# Reshaping an antibody against a NusG family protein

The surface this antibody covers is a patchwork of loops, helices and strands, with charged side chains set among glycines and prolines. It belongs to a transcription termination/antitermination NusG family protein from Lachnospiraceae.

Target: MFFLFSQSNKLYEREGAAIWYIQQCEKGQEKAAVQSWNQLHQSEKAEAFFFTYERMKRYEGAWHLLEEPLFPGVIFLEYQEGIPSDGQTGRETTKGAVSLDTETEQFLRELGGRAHRVPMSKGIIRNGTTIVTEGPLEGKESCIRKIDRHKRLARIAGPFNVPVCREEGFWMGLEITSKS

Starting antibody variable domains: VH: DVQLQESGPSLVKPSQTLSLTCSVTGDSIDSGYWSWIRKFPGNRLEYMGYVRRWGKTFYNPSLKSRISITRDTSKNQYYLDLNSVTTEDTATYYCANDDSGYWGQGTLVTVSA VL: DIVLTQSPATLSVTPGNSVSLSCRASQSVTSFLHWYQQKSHESPRLLIKYASQRVSGIPSRFSGSGSGTDFTLSINSVETEDFGMYFCQQDLKALDTFGGGTKLEIK

Predicted structure:
């Protein structure tokens, strides 16, 4: 018996007609790729987007909050009722597009919300155990594989079918505010 | 700077359709989330729904049978239609851009015979 | 639907004192919780996004904290212009929901 997504049935019902696909682009060109795709496909019931995350960097004597691509070189395509057929190529209606599995889609929706933007998390380390006190990583401590306290980043691993993070996972913001 | 302004009648009779217009300046409604929110007497806020790119909508389930949100990108306007109103629909109606957190000034709509 | 419960319903304060307003969610919204201020006859104004991020132009006496189900808006040294209604809002789950509001009034 499995009911892995009972608490997410609203999300599943809302997305029941929508399907996410992944398409690669040149790293650093995610915004431009999304804009170009959306302009070229205005007549389709589809929308391109990409995920960003907040991170902090120190320069000029102060900490600054920046927004960077969560998956460099990756954009997402949301189709209302799947990808239109392109004839003889079968299920590949966009070059290099790969459908995203449901578990990964739900995880990403919870992480970035409607804006596809992952805010900074905050946490503490107590007796070698990480406790997330604020942000999208709260309750997801088991997915944290590495913390870089100096850069205020955490590496998140899991069964993701996003190509860029398949083996190493992906980084997002985490500030450790105390350690004991 | 995004600016939003609601317009429409301030008095609607029961069983009629409440129709409001949101006029937007300072940004295009072609992308983003463009919503309607109402505030009842007693300060309770209710999210009614949104329209986004390509006319995709989301509606509050409690209103789903009565609500329609549409847009006209050439006029940079979006609209609320609420059918079969009752006195319980008396509220201040706001249009808002969920992306920026900017709201219009609101318009009071009274439903009475 | 996620229910947001704000307390207290009314908070009377002398200008110069500090206050804290509570918002509790019926289930976790992680940090997708936002705070609005609404003064009489004005549009709601976004103060804090993502639980703790002050919006550009909002005075530093406003701060937010919390995650998951328990959230706090703090106003350090309340000024006369701060009186009005305060609402929390979540937008993590499908239907956006609002708290019932806290009225901040002069004592």
């Amino acid at each position: 018996m499995f009911f892995l997504f009972s608490q997410s049935n609203k999300l599943y019902e809302r997305e029941g007609a929508a399907i996410w696909y992944i398409q690669q682009c040149e790293k650093g060109q995610e915004k431009a790729a999304v804009q170009s795709w959306n302009q070229l496909h205005q007549s389709e019931k589809a929308e391109a987007f990409f995920f960003t995350y907040e991170r902090m960097k120190r320069y000029e004597g102060a900490w600054h909050l920046l927004e960077e691509p969560l998956f460099p070189g990756v954009i997402f395509l949301e189709y209302q009722e799947g990808i239109p057929s392109d004839g003889q190529t079968g299920r590949e209606t966009t070059k290099g597009a790969v459908s995203l599995d449901t578990e990964t889609e739900q995880f990403l929706r919870e992480l970035g919300g409607r804006a596809h933007r992952v805010p900074m998390s905050k946490g503490i380390i107590r007796n070698g155990t990480t406790i997330v006190t604020e942000g999208p990583l709260e309750g997801k401590e088991s997915c944290i594989r590495k913390i870089d306290r100096h850069k205020r980043l955490a590496r998140i691993a899991g069964p993701f079918n996003v190509p860029v993070c398949r083996e190493e996972g992906f980084w997002m913001g985490l500030e450790i505010t105390s350690k004991s | 700077d995004v600016q939003l302004q609601e317009s429409g009648p301030s008095l609607v009779k029961p069983s009629q359709t409440l129709s409001l217009t949101c006029s937007v300046t300072g940004d295009s409604i072609d992308s983003g989330y463009w919503s309607w929110i109402r505030k009842f007497p007693g300060n309770r806020l209710e999210y009614m729904g949104y329209v986004r790119r390509w006319g995709k909508t989301f509606y509050n389930p409690s209103l789903k049978s009565r609500i329609s949100i549409t847009r006209d990108t050439s006029k940079n306007q979006y609209y609320l239609d609420l059918n079969s109103v009752t006195t319980e629909d008396t509220a201040t109606y706001y249009c808002a851009n969920d992306d920026s957190g900017y709201w219009g000034q609101g318009t009071l709509v009274t439903v009475s015979a | 639907d996620i229910v947001l419960t704000q307390s207290p319903a009314t908070l009377s304060v002398t200008p110069g004192n500090s206050v804290s307003l509570s918002c509790r969610a019926s289930q976790s919204v992680t940090s997708f919780l936002h705070w609005y201020q609404q003064k009489s006859h004005e549009s709601p104004r976004l103060l804090i996004k993502y639980a703790s991020q002050r919006v550009s132009g909002i005075p530093s006496r406003f701060s937010g904290s919390g995650s998951g189900t328990d959230f706090t808006l703090s106003i350090n040294s309340v000024e006369t212009e701060d009186f009005g209604m305060y609402f929390c809002q979540q937008d993590l789950k499908a239907l956006d929901t609002f708290g019932g509001g806290t009225k901040l009034e002069i004592k």

All structures and binding outcomes here are a model's predictions, not measurements. Numbering runs sequentially along each chain, and the starting design is the first lead.

## Round 1: Light-chain Ser31Leu

Light-chain Ser31 grazes the target's Pro119, Gly135 and Pro136. How does Ser31Leu stack up against the current lead? Behind it, in predicted binding. The model cannot place the antibody reliably, perhaps because leucine is too long for this spot.

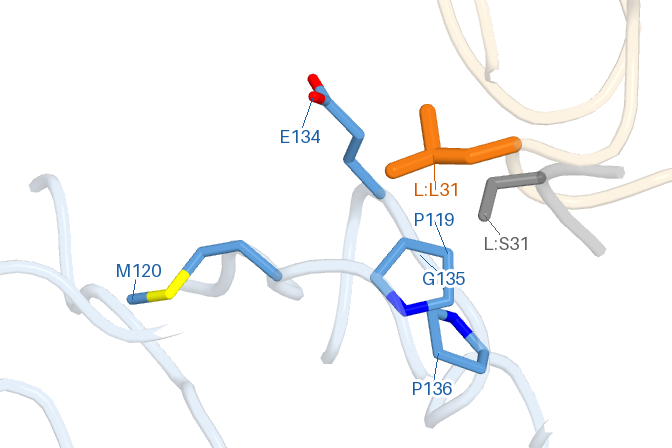
Light-chain Ser31Leu near target Pro119, Gly135 and Pro136, with the old side chain gray, the new one orange and target residues blue. Each close-up shows one of several predicted models, with close polar atoms joined by dashes; a bond that most other predictions lack is treated as absent in the text.

## Round 2: Light-chain Leu92Ala

Light-chain Leu92 rests against target Glu110. Would Leu92Ala be a gain or a loss? A large predicted loss, with no dependable binding arrangement. Alanine is probably too short to cover the glutamate's hydrocarbon stem.

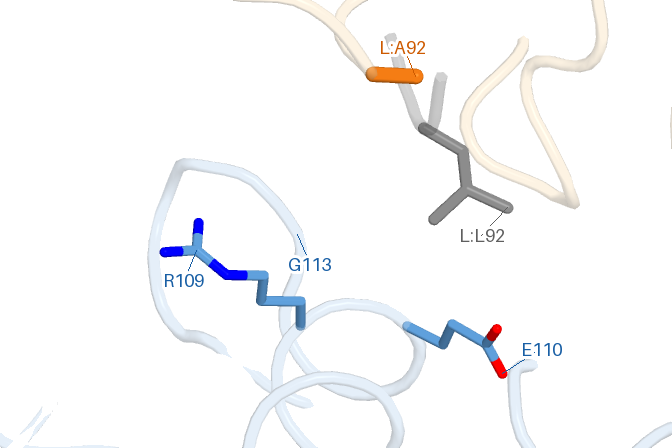
Light-chain Leu92Ala beside target Arg109, Glu110 and Gly113.

## Round 3: Heavy-chain Ser31Asp and Tyr33Phe

Heavy-chain Ser31 has no steady partner, while Tyr33 leans on target Arg114. Would the antibody bind better or worse after Ser31Asp and Tyr33Phe? Better, the model predicts, and both enter the lead.

The antibody shifts. Phe33 meets target Arg114 and Ala115, Asp31 remains unpartnered, and light-chain Leu92 gains a backbone hydrogen bond with Arg114. Heavy-chain Arg52 loses its salt bridge to target Glu78, and Arg53 leaves target Asn38 and Glu47. The new seating may explain the gain, but neither substitution can be credited alone.

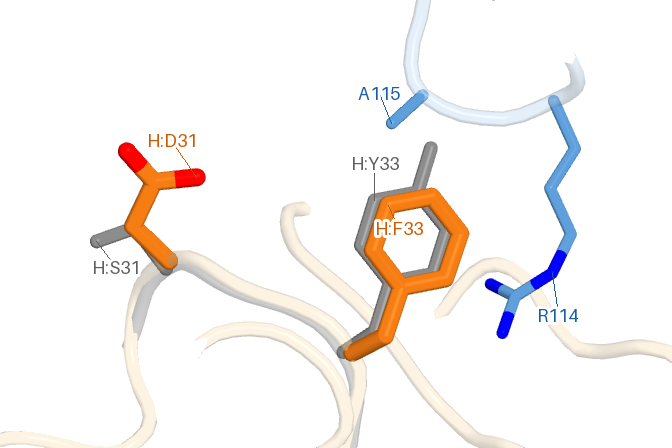
Heavy-chain Ser31Asp and Tyr33Phe with target Arg114 and Ala115, the old antibody overlaid on the new pose.

## Round 4: Light-chain Asp91Asn

Light-chain Asp91 lies against target Arg114. Does Asp91Asn make the antibody less sticky? No, it is predicted to be about equally sticky, and the lead stands. Asparagine only brushes Arg114, suggesting that this position's charge contributes little.

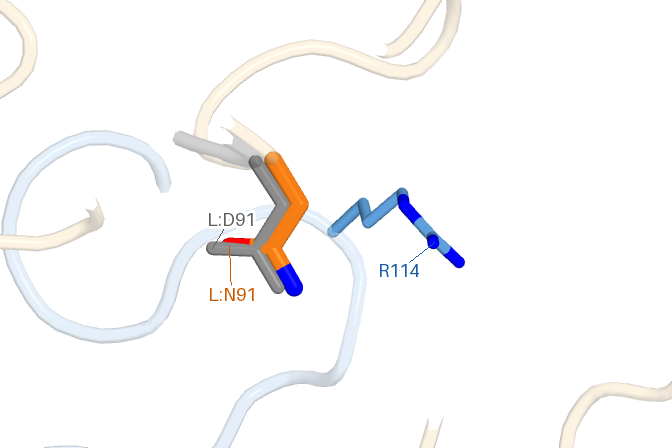
Light-chain Asp91Asn beside target Arg114.

## Round 5: Heavy-chain Arg52Leu and light-chain Asp96Asn

Heavy-chain Arg52 forms a salt bridge with target Glu47, as does light-chain Asp96 with target Arg114. Would Arg52Leu with Asp96Asn hurt the grip? Yes, predicted binding weakens sharply, and no convincing complex emerges. Both charges vanish together, so their effects cannot be separated here.

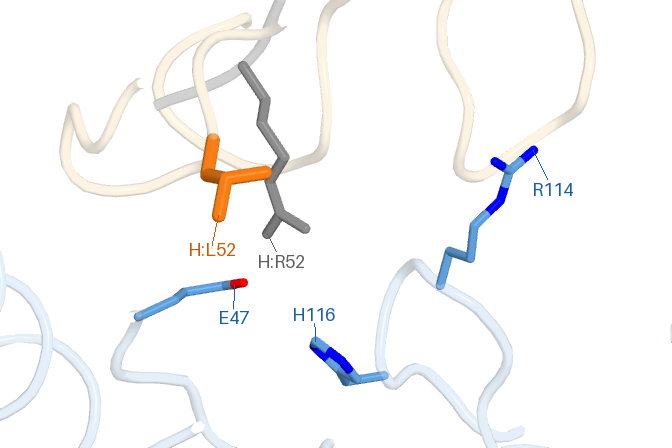
Heavy-chain Arg52Leu with target Glu47, Arg114 and His116.

## Round 6: Light-chain Phe32Val

Light-chain Phe32 spreads over target Leu111, Gly112, Gly113 and Pro119. How does Phe32Val compare with the current lead? Far behind in computed binding, with its placement uncertain. Glycines leave backbone exposed for a flat ring to cover, and valine probably cannot span it.

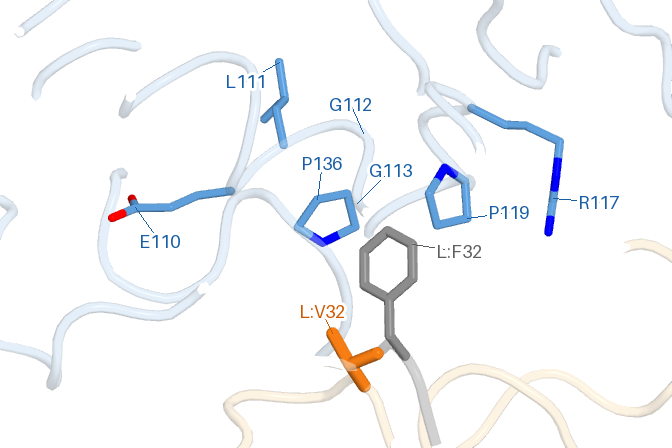
Light-chain Phe32Val over target Leu111, Gly112, Gly113 and Pro119.

## Round 7: Light-chain Phe32Val and Ala94Glu

Light-chain Phe32 covers that same patch, and Ala94 skims target Arg114. Is Phe32Val plus Ala94Glu a gain or a loss? A large loss, by prediction, again without a trustworthy complex. Glutamate offers no rescue, though losing the ring could mask its own effect.

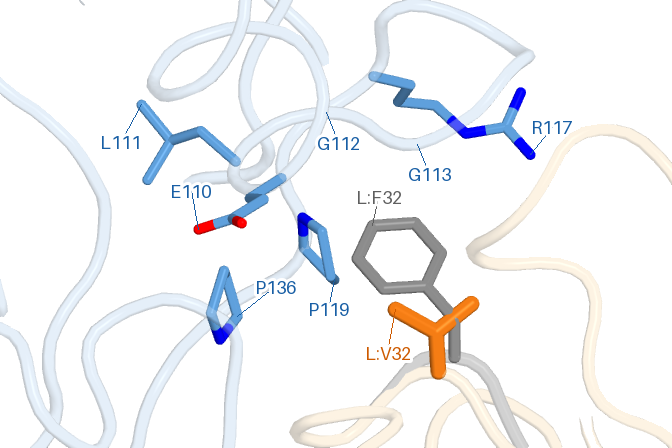
Light-chain Phe32Val near target Gly112, Gly113 and Pro119, the variant overlaid on the earlier pose.

## Round 8: Heavy-chain Trp54Ser

Heavy-chain Trp54 presses against target Gln35 and Asn38. Is binding better or worse after Trp54Ser? The prediction is better, and serine joins the lead. It keeps contact with Asn38, while heavy-chain Asp31 gains a salt bridge to target Lys31. A small polar residue may let the loops settle against this polar helix.

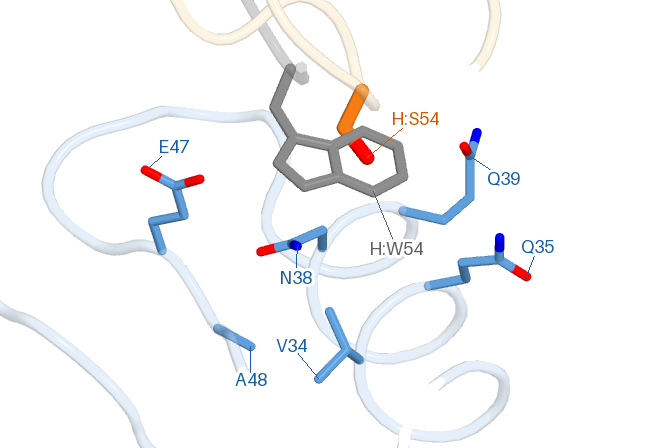
Heavy-chain Trp54Ser beside target Gln35 and Asn38.

## Round 9: Light-chain Asp91Glu

Light-chain Asp91 now touches target Arg114 and shares a backbone hydrogen bond with it. Does Asp91Glu reduce stickiness? No, modelled binding is about the same, so aspartate stays. The longer glutamate forms a salt bridge with Arg114 but loses the backbone bond, possibly an even trade.

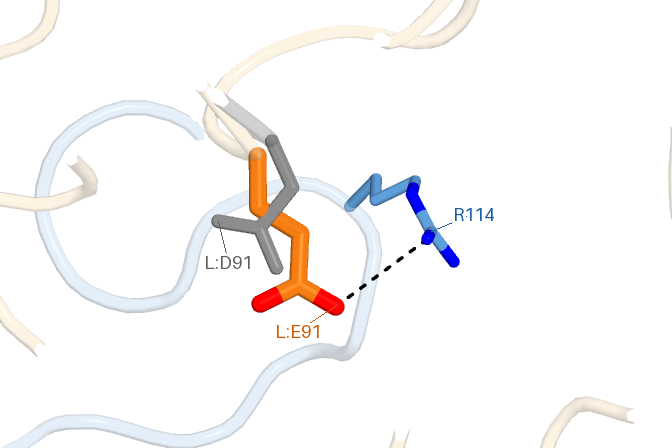
Light-chain Asp91Glu beside target Arg114.

## Round 10: Heavy-chain Ser54Pro and Asp98Asn

Heavy-chain Ser54 contacts target Asn38, and Asp98 forms a salt bridge with target Arg114. Would Ser54Pro with Asp98Asn loosen the grip? Yes, binding is expected to weaken. Pro54 only skims target Gln42, Glu44 and Ala46, Asn98 merely brushes Arg114, and heavy-chain Lys56 leaves target Glu47. A stiffer loop, the missing charge or both could be responsible.

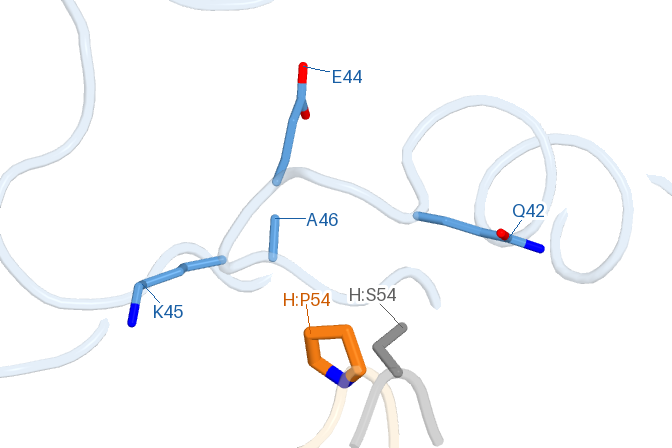
Heavy-chain Ser54Pro near target Gln42, Glu44 and Ala46, the old antibody overlaid on the new pose.

## Round 11: Light-chain Asp96Asn

Light-chain Asp96 nestles against target Arg114 in a salt bridge. Where does Asp96Asn alone stand against the current lead? Far behind in predicted binding, with no reliable placement. This substitution could account for round 5 by itself, although the contacts do not establish why asparagine fares so poorly.

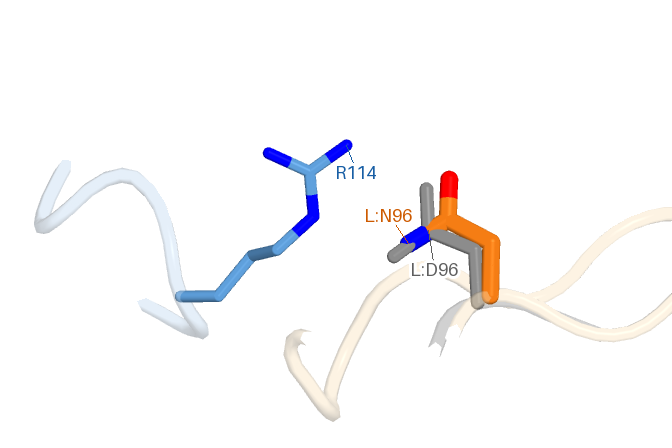
Light-chain Asp96Asn beside target Arg114, the variant overlaid on the earlier pose.

## Round 12: Heavy-chain Asp31Tyr

Heavy-chain Asp31 pairs with target Lys31. Would Asp31Tyr bring a gain or a loss? A large computed loss. Tyrosine gives up the salt bridge for a faint touch on target Phe50, and light-chain Asp91 and Asp96 lose close contacts with target Arg114. The bulky ring may unseat the wider interface.

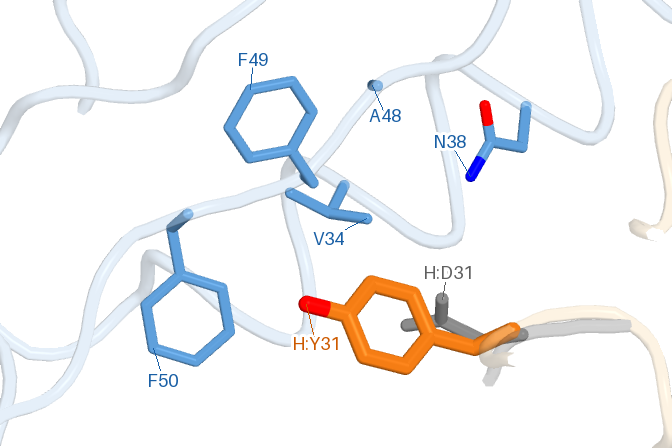
Heavy-chain Asp31Tyr near target Phe49 and Phe50, the old antibody overlaid on the new pose.

## Round 13: Light-chain Ser31Val

Light-chain Ser31 now sits against target Gly135. Does the antibody bind better or worse with Ser31Val? Better, according to the model, and valine is carried forward. It covers both Gly135 and Pro136. Light-chain Thr30 gains contact with target Glu110, including a hydrogen bond to its backbone, while light-chain Gln53 loses its hydrogen bond to target Glu54. Compact valine seems to supply nonpolar contact where the longer leucine may not fit.

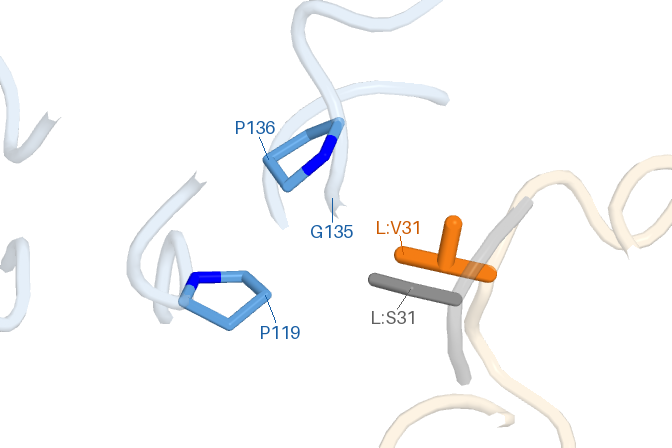
Light-chain Ser31Val beside target Pro119, Gly135 and Pro136.

## Round 14: Light-chain Leu92Tyr

Light-chain Leu92 touches target Glu110 and bonds backbone to backbone with target Arg114. Is the Leu92Tyr variant less sticky? Yes, far less by prediction, and the model finds no dependable fit. With alanine also faring badly, the site appears to prefer leucine's size and shape.

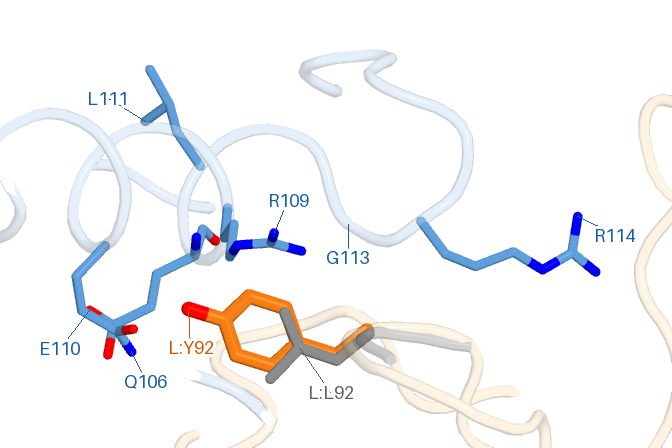
Light-chain Leu92Tyr near target Glu110 and Arg114, the variant overlaid on the earlier pose.

## Round 15: Light-chain Asp96Val

Light-chain Asp96 still holds its salt bridge with target Arg114. Would Asp96Val hurt the grip? No, predicted binding holds roughly steady, and the lead is unchanged.

Valine still lies against Arg114, and heavy-chain Phe33 and Asp98 close in on it. Heavy-chain Tyr50, Lys56 and Asp99 lose their links to target Arg114, Asn38 and Arg117, respectively. Nonpolar contact may offset the missing salt bridge, so lost charge alone seems not to explain the asparagine result.

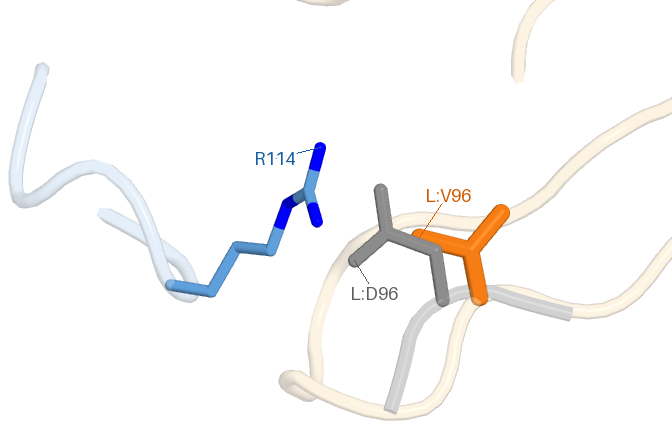
Light-chain Asp96Val beside target Arg114.

## What this target wants

The best design is the round 13 lead, combining heavy-chain Ser31Asp, Tyr33Phe and Trp54Ser with light-chain Ser31Val. It is predicted to bind far better than the start, in a confidently modelled complex.

Final design: VH: DVQLQESGPSLVKPSQTLSLTCSVTGDSIDDGFWSWIRKFPGNRLEYMGYVRRSGKTFYNPSLKSRISITRDTSKNQYYLDLNSVTTEDTATYYCANDDSGYWGQGTLVTVSA VL: DIVLTQSPATLSVTPGNSVSLSCRASQSVTVFLHWYQQKSHESPRLLIKYASQRVSGIPSRFSGSGSGTDFTLSINSVETEDFGMYFCQQDLKALDTFGGGTKLEIK

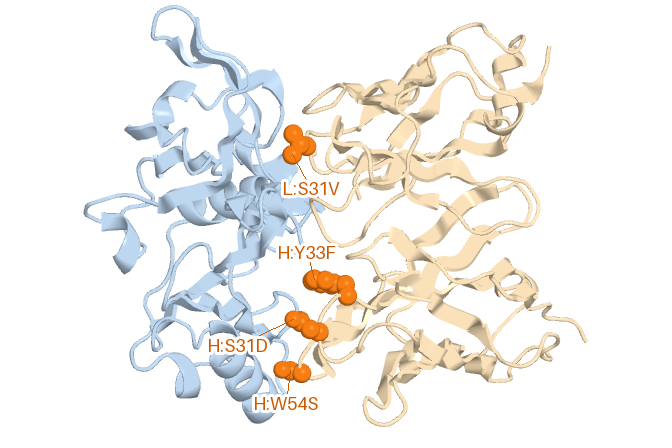
The final complex, with the target pale blue, the antibody pale orange and side chains that differ from the start as orange spheres.

The predictions favor surrounding target Arg114, here with salt bridges from heavy-chain Asp98 and light-chain Asp96 and backbone bonds from light-chain Asp91 and Leu92. Light-chain position 91 tolerates asparagine or glutamate, while 96 accepts valine but not asparagine.

Nearby, the light chain does best with close nonpolar fits: an aromatic ring at 32 over the target's glycines, leucine at 92 against target Glu110, and compact valine at 31 against target Gly135 and Pro136. On the heavy chain, the favored design has aspartate at 31 facing target Lys31, phenylalanine at 33 on target Ala115 and small, polar serine at 54 beside target Asn38. It also keeps Arg52 paired with target Glu47, though that residue is never tested alone.

The predictions argue against bulky rings at heavy-chain 31 and 54, leucine at light-chain 31, shrinking light-chain Phe32, and making light-chain Leu92 much smaller or larger.